# Nanobody variants against a Streptococcus PqqD family protein

The target is a PqqD family protein from Streptococcus.

Target sequence: MKIFSKKHKLEIKKIENGAIVFDKSTGYYFQTNEIGVKILLMLSENMSEEEIAISLSKEFKEDLANIKEDILLFMNSLKESRIL

Starting nanobody, numbered sequentially: ELQLVESGGGLVQAGGSLTVSCAASGRPISDFFMGWSRQAPGKERELVAGISSGGSIYYADTVKGRFTISRDNAKNTLYLQMNSLKPEDTAMYYCAANDESPLKIGKMYWGQGTQVTVSG

The predicted pose of the binder on its target:
Amino acid sequence: MKIFSKKHKLEIKKIENGAIVFDKSTGYYFQTNEIGVKILLMLSENMSEEEIAISLSKEFKEDLANIKEDILLFMNSLKESRIL
Amino acid sequence: ELQLVESGGGLVQAGGSLTVSCAASGRPISDFFMGWSRQAPGKERELVAGISSGGSIYYADTVKGRFTISRDNAKNTLYLQMNSLKPEDTAMYYCAANDESPLKIGKMYWGQGTQVTVSG
Repeated sequence: MKIFSKKHKLEIKKIENGAIVFDKSTGYYFQTNEIGVKILLMLSENMSEEEIAISLSKEFKEDLANIKEDILLFMNSLKESRIL
Repeated sequence: ELQLVESGGGLVQAGGSLTVSCAASGRPISDFFMGWSRQAPGKERELVAGISSGGSIYYADTVKGRFTISRDNAKNTLYLQMNSLKPEDTAMYYCAANDESPLKIGKMYWGQGTQVTVSG
């Protein structure tokens, strides 16, 4: 599965205990879970943090505030790693 | 900090085999998501194979069945055994490590690379 953004060309590769995300432009890679993959997919579709949080809250029947916090942590990690 | 030095590259005929090695120092490789990537001139990088700190293994479809990643924690060394080599495998091969963290995408380390050239 391939995700392209204006900044990065991301590939997502399924592995036994999650997925690997590989940035073809930088060579950066990391492991994540299926929720992280969904967030990356939604970001590639230009969804806002708010839209992503609503979607995941509905899908997993989780409190929106908790979902937003988790998304913020993940997004900050992506920014610190220069993937965003 | 972690330092990575690749070796074992060279010229090999198509259909042949070659093992490249990545000697690590400074920290144990068992702490990292270790990987091999490659890049040919004018092309994008490709993640060829990876092995997580927990032992989960990844191979790119282009190398499945031909390449084997392994690590020797006692020697602090990562290996890539490459069999049935094709000219399209020609590239600079880079050892890499991601400093795994539960909620944080970790720092990346790369070696200088070792050239593998496969002649037809």

All structures here are computed, so every effect on binding is a prediction rather than a measurement.

## F33L and S52T

In the binder, CDR1 Phe33 lies against target Ile20, Tyr29 and Gln31, and CDR2 Ser52 grazes Gln31. What do F33L and S52T do to binding?

They strengthen predicted binding, and this candidate becomes the working design. Leu33 loses a backbone hydrogen bond to target Tyr29 but reaches Phe30, while Thr52 settles against Gln31. Either change may improve the fit.

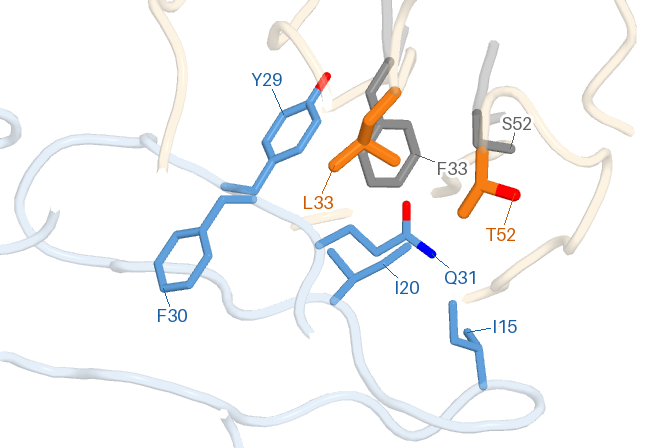
F33L and S52T (old side chains gray, new orange) with target Ile20, Tyr29, Phe30 and Gln31 (blue). Only one of the repeated predictions is pictured each time, with dashes for its possible hydrogen bonds; the discussion ignores those that don't recur across predictions.

## N98W

Asn98 in CDR3 hydrogen-bonds to the backbone of target Tyr29 and touches Phe30. How would you characterise the effect of N98W?

It is very unfavourable: predicted binding suffers greatly, and no reliable pose emerges. Tryptophan probably cannot fit where the small amide meets the target's strand.

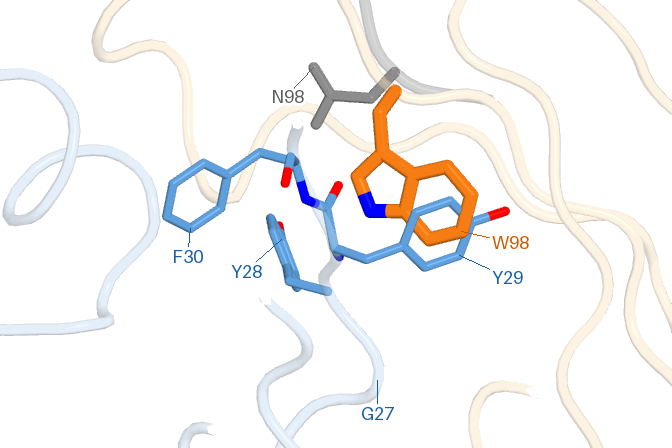
N98W, laid onto the earlier design's pose, with target Tyr28, Tyr29 and Phe30.

## Y58E and I105S

Tyr58 in CDR2 contacts target Lys13, and Ile105 in CDR3 nestles among target Phe30, Ser77, Leu78 and Ser81. How does a candidate with Y58E and I105S compare with the working design?

It is predicted to underperform. Glu58 touches target Lys13 and Ile15, while Ser105 trades the isoleucine's contacts for a hydrogen bond to target Glu80, probably poor compensation for lost nonpolar packing.

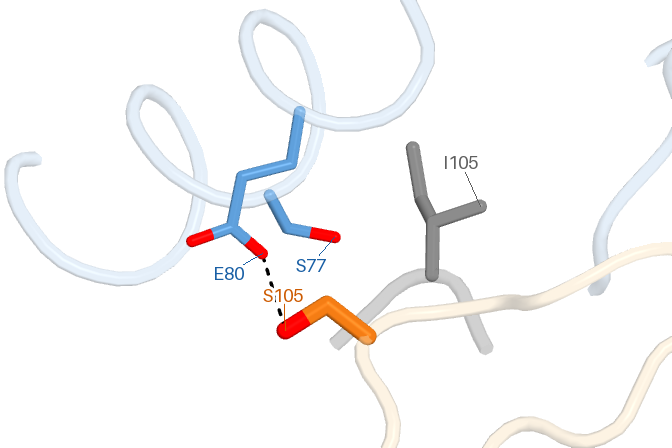
I105S, with the old binder laid onto the new pose, beside target Ser77 and Glu80.

## I57F and E100R

Ile57 in CDR2 only brushes target Ile15, as Glu100 in CDR3 does target Gln31. Do I57F and E100R do anything to binding at all?

Yes, they are predicted to weaken it. Phe57 remains peripheral and Arg100 finds no lasting partner, so the contacts leave the loss unexplained.

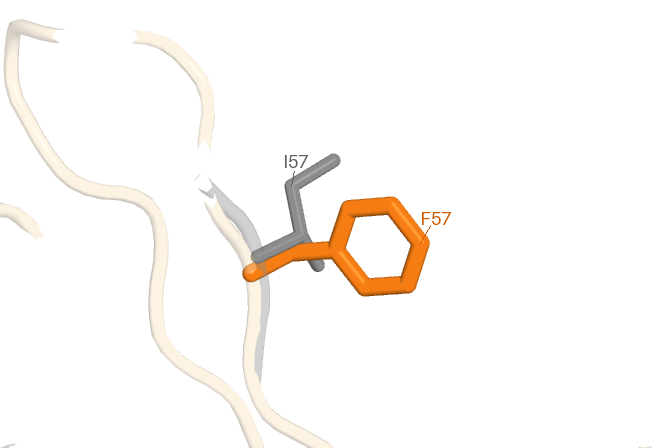
I57F, with no target residue near enough to draw.

## G50R and L103Y

Gly50 in CDR2 grazes target Ile20, and Leu103 in CDR3 skims the target's helical Asp70, Leu73, Phe74 and Ser77. Would one anticipate weaker binding with G50R and L103Y?

Yes, far weaker binding is predicted, with no dependable pose. Arginine may lack room at the glycine's site, though neither change is tested alone.

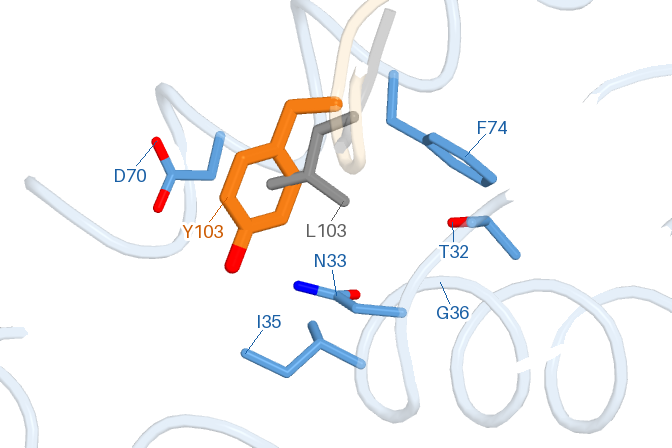
L103Y with target Asn33, Ile35, Asp70 and Phe74.

## N98D and S101I

Binder Asn98 bonds to the backbone of target Tyr29, while Ser101 in CDR3 makes no persistent contact. What consequence do N98D and S101I have for binding?

Predicted binding becomes weaker. Ile101 stays uninvolved, and Asp98 touches target Tyr29 and Phe30 without the hydrogen bond, probably because a carboxylate cannot donate one as an amide does.

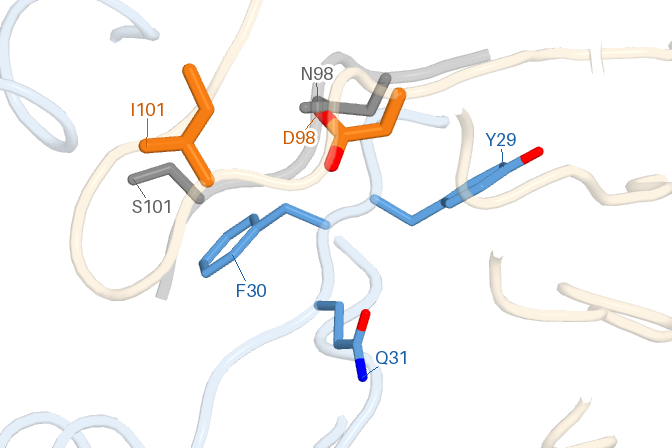
N98D and S101I with target Tyr29, Phe30 and Gln31.

## Y58E

Binder Tyr58 rests against target Lys13. What does Y58E alone do to binding?

It weakens modelled binding. Glu58 touches target Ile15 and forms no salt bridge with Lys13, despite their opposite charges. An aromatic ring may better support the lysine's hydrocarbon stem.

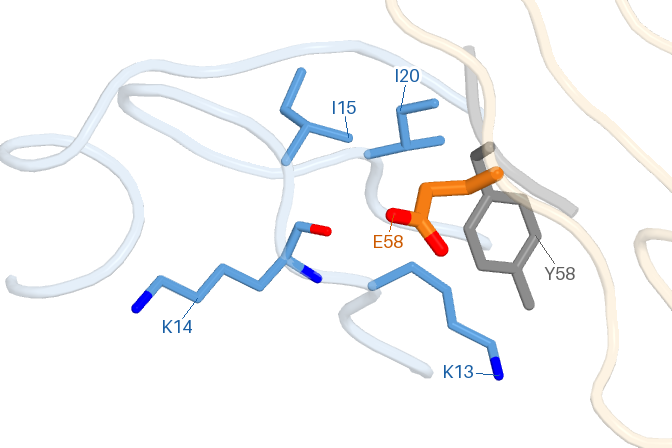
Y58E with target Lys13, Ile15 and Ile20.

## E100T and G106L

In CDR3, Glu100 and Gly106 lightly touch target Gln31 and Ser81, respectively. How would you characterise the effect of E100T and G106L?

It is unfavourable: predicted binding suffers. Both contacts stay marginal, but binder Asn98 loses its bond to target Tyr29, suggesting a shift in the loop.

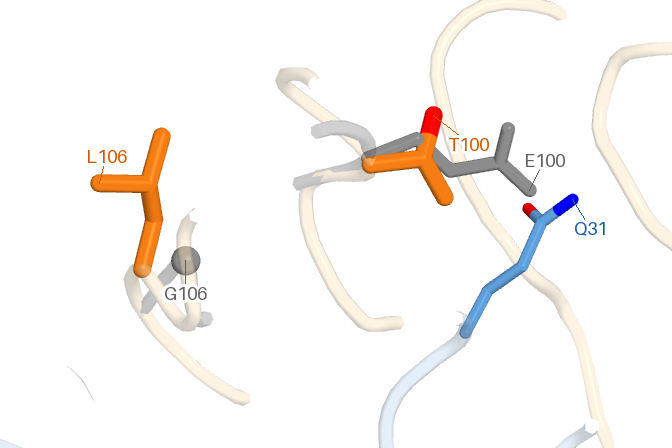
G106L and E100T with target Gln31.

## G35Y and N98Q

The backbone of CDR1 Gly35 and the side chain of CDR3 Asn98 both hydrogen-bond to target Tyr29. How does a candidate with G35Y and N98Q compare with the working design?

It is expected to underperform badly and cannot be placed with confidence. Either enlarged residue could crowd Tyr29.

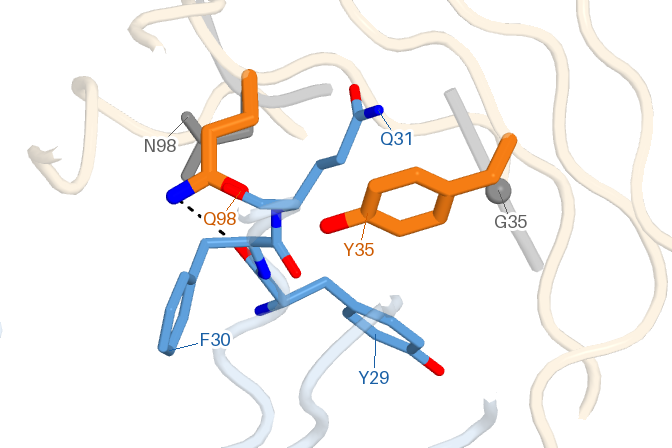
N98Q and G35Y with target Tyr29, Phe30 and Gln31.

## S56T and L103F

Ser56 in CDR2 brushes target Ile15 and Glu16, while binder Leu103 skims the helix around target Phe74. Do S56T and L103F do anything to binding at all?

Not really: predicted binding is about the same, and the working design stays. Thr56 meets Ile15 more fully, but Phe103 remains loosely engaged.

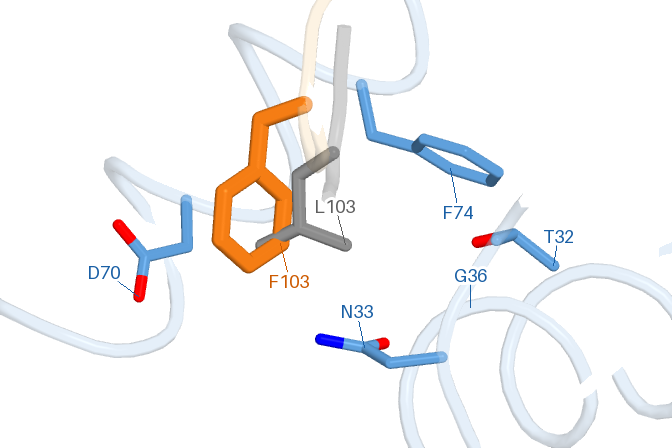
L103F with target Asn33, Asp70 and Phe74.

## E100G and M108T

In CDR3, Glu100 hardly reaches target Gln31, and Met108 lies on target Tyr28 and Tyr29. Would one anticipate weaker binding with E100G and M108T?

No, better binding is predicted, and both changes carry forward. Gly100 has no stable contact and Thr108 keeps only Tyr28, but binder Ser56, Asn98 and Pro102 gain packing against target Ile15, Tyr29 and Thr32, respectively. The smaller residues may let the loop settle closer.

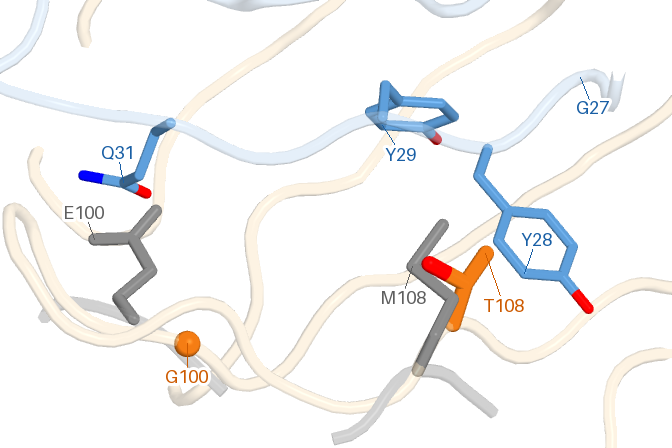
M108T and E100G with target Tyr28, Tyr29 and Gln31.

## A96Y and L103Y

Ala96 in CDR3 touches target Tyr29 and bonds to it through its own backbone; binder Leu103 now rests on target Asp70, Leu73 and Phe74. What consequence do A96Y and L103Y have for binding?

Predicted binding becomes stronger, and both are kept. Tyr96 still touches Tyr29, although the backbone bonds from binder positions 35 and 96 disappear. Tyr103 adds contact with target Ile35 and a hydrogen bond to target Asn33, plausibly outweighing those losses. This casts suspicion on G50R in the earlier pairing.

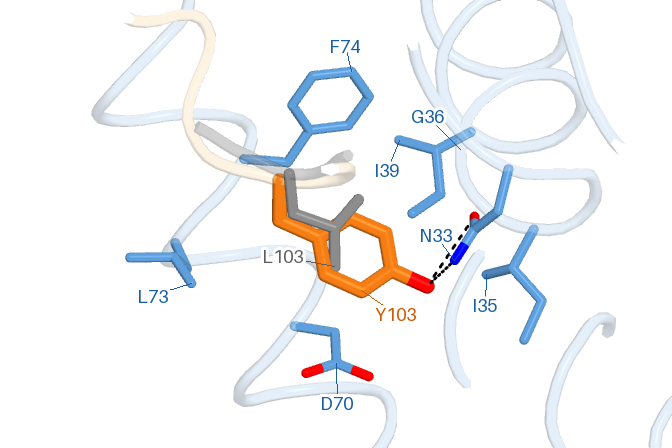
L103Y with target Asn33, Ile35, Asp70, Leu73 and Phe74.

## Y58F and Y103L

Binder Tyr58 contacts target Lys13, while binder Tyr103 spans target Asn33, Ile35, Asp70, Leu73 and Phe74. What do Y58F and Y103L do to binding?

They sharply weaken predicted binding. Phe58 adds target Ile15, Ile20 and Tyr29, but Leu103 retains only Asp70 and Phe74, and binder Asn98 loses its hydrogen bond. Removing Tyr103 is a likely cause, though Y58F may contribute.

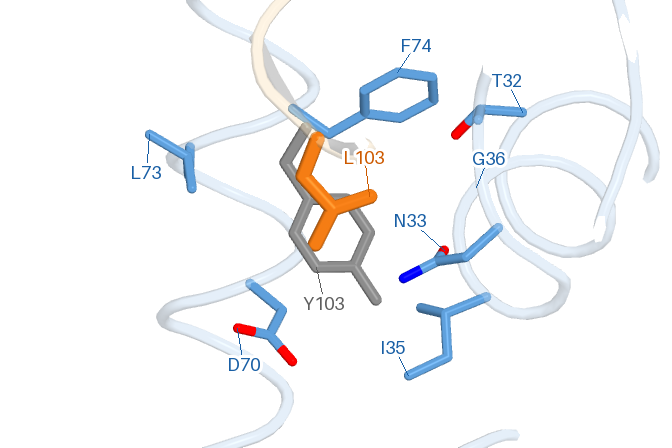
Y103L with target Asn33, Ile35, Asp70, Leu73 and Phe74.

## Y96L

Binder Tyr96 sits against target Tyr29. How would you characterise the effect of Y96L?

It is favourable: predicted binding improves, and the change joins the working design. Leu96 keeps the contact, while new hydrogen bonds link the backbone of binder Met34 to Tyr29 and framework Arg45 to the backbone of target Lys24. Leucine probably supplies nonpolar packing with less crowding.

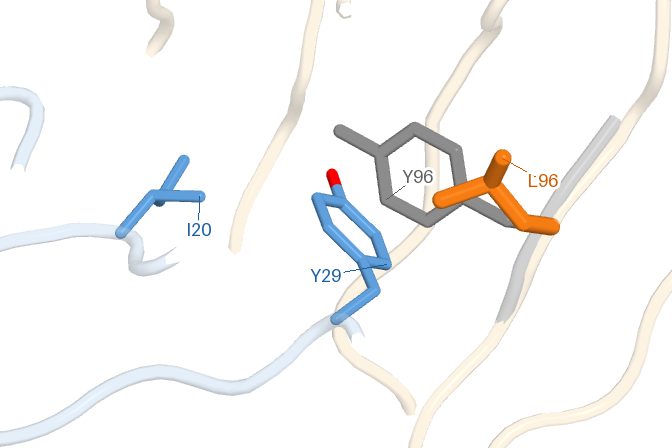
Y96L with target Ile20 and Tyr29.

## Y103M and T108L

Binder Tyr103 hydrogen-bonds to target Asn33; binder Thr108 touches target Tyr28 and Tyr29, bonding to the latter's backbone. How does a candidate with Y103M and T108L compare with the working design?

It is predicted to underperform. Met103 loses the Asn33 bond and contact with target Asp70 and Leu73. Leu108 gives up Tyr29, although its backbone bonds to Tyr28. Either missing hydroxyl could matter.

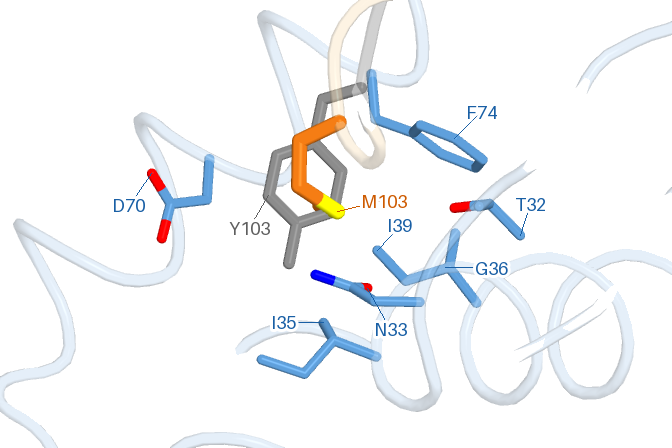
Y103M with target Asn33, Ile35, Asp70 and Phe74.

## L33M and S56R

Binder Leu33 covers target Ile20, Tyr29, Phe30 and Gln31, while binder Ser56 grazes target Ile15 and Glu16. Would one anticipate weaker binding with L33M and S56R?

Yes, much weaker binding is expected. Arg56 forms a salt bridge with Glu16, but Met33 loses Ile20, and binder Thr52 and Pro102 lose their links to target Gln31 and Thr32. The charge pair apparently cannot offset a disturbed fit.

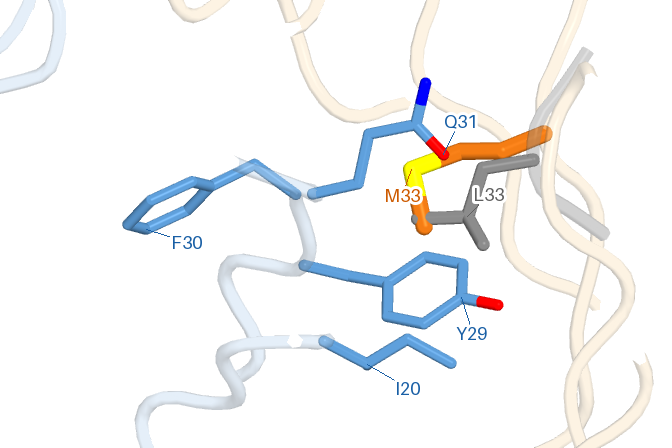
L33M with target Ile20, Tyr29, Phe30 and Gln31.

## What this target wants from a binder

The best design carries F33L, S52T, A96L, E100G, L103Y and M108T. It has a confidently modelled interface and is predicted to bind far better than the start.

Its sequence: ELQLVESGGGLVQAGGSLTVSCAASGRPISDFLMGWSRQAPGKERELVAGITSGGSIYYADTVKGRFTISRDNAKNTLYLQMNSLKPEDTAMYYCLANDGSPYKIGKTYWGQGTQVTVSG

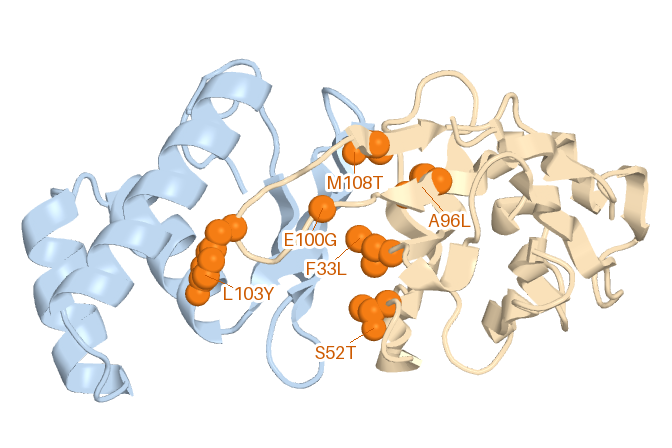
The final complex, target pale blue and binder pale orange, with side chains that differ from the start as orange spheres.

The predictions favor a close fit around the target's Tyr29 strand, with leucines at binder positions 33 and 96 and small hydrogen-bond donors, Asn98 and Thr108, facing its backbone. At the target's helices, they favor binder Tyr103, which combines packing with a bond to target Asn33, and nonpolar Ile105. Binder Tyr58 supports target Lys13. In the framework, Glu44 pairs with target Lys9 and Lys24, while Arg45, Leu47 and Trp110 surround target Phe22.

Only the preferences at binder positions 58, 96 and 98 rest on single changes. The predictions argue against glutamate at 58 and replacing Asn98, and more tentatively against bulk at glycines 35, 50 and 106 or trading nonpolar packing for an isolated polar contact.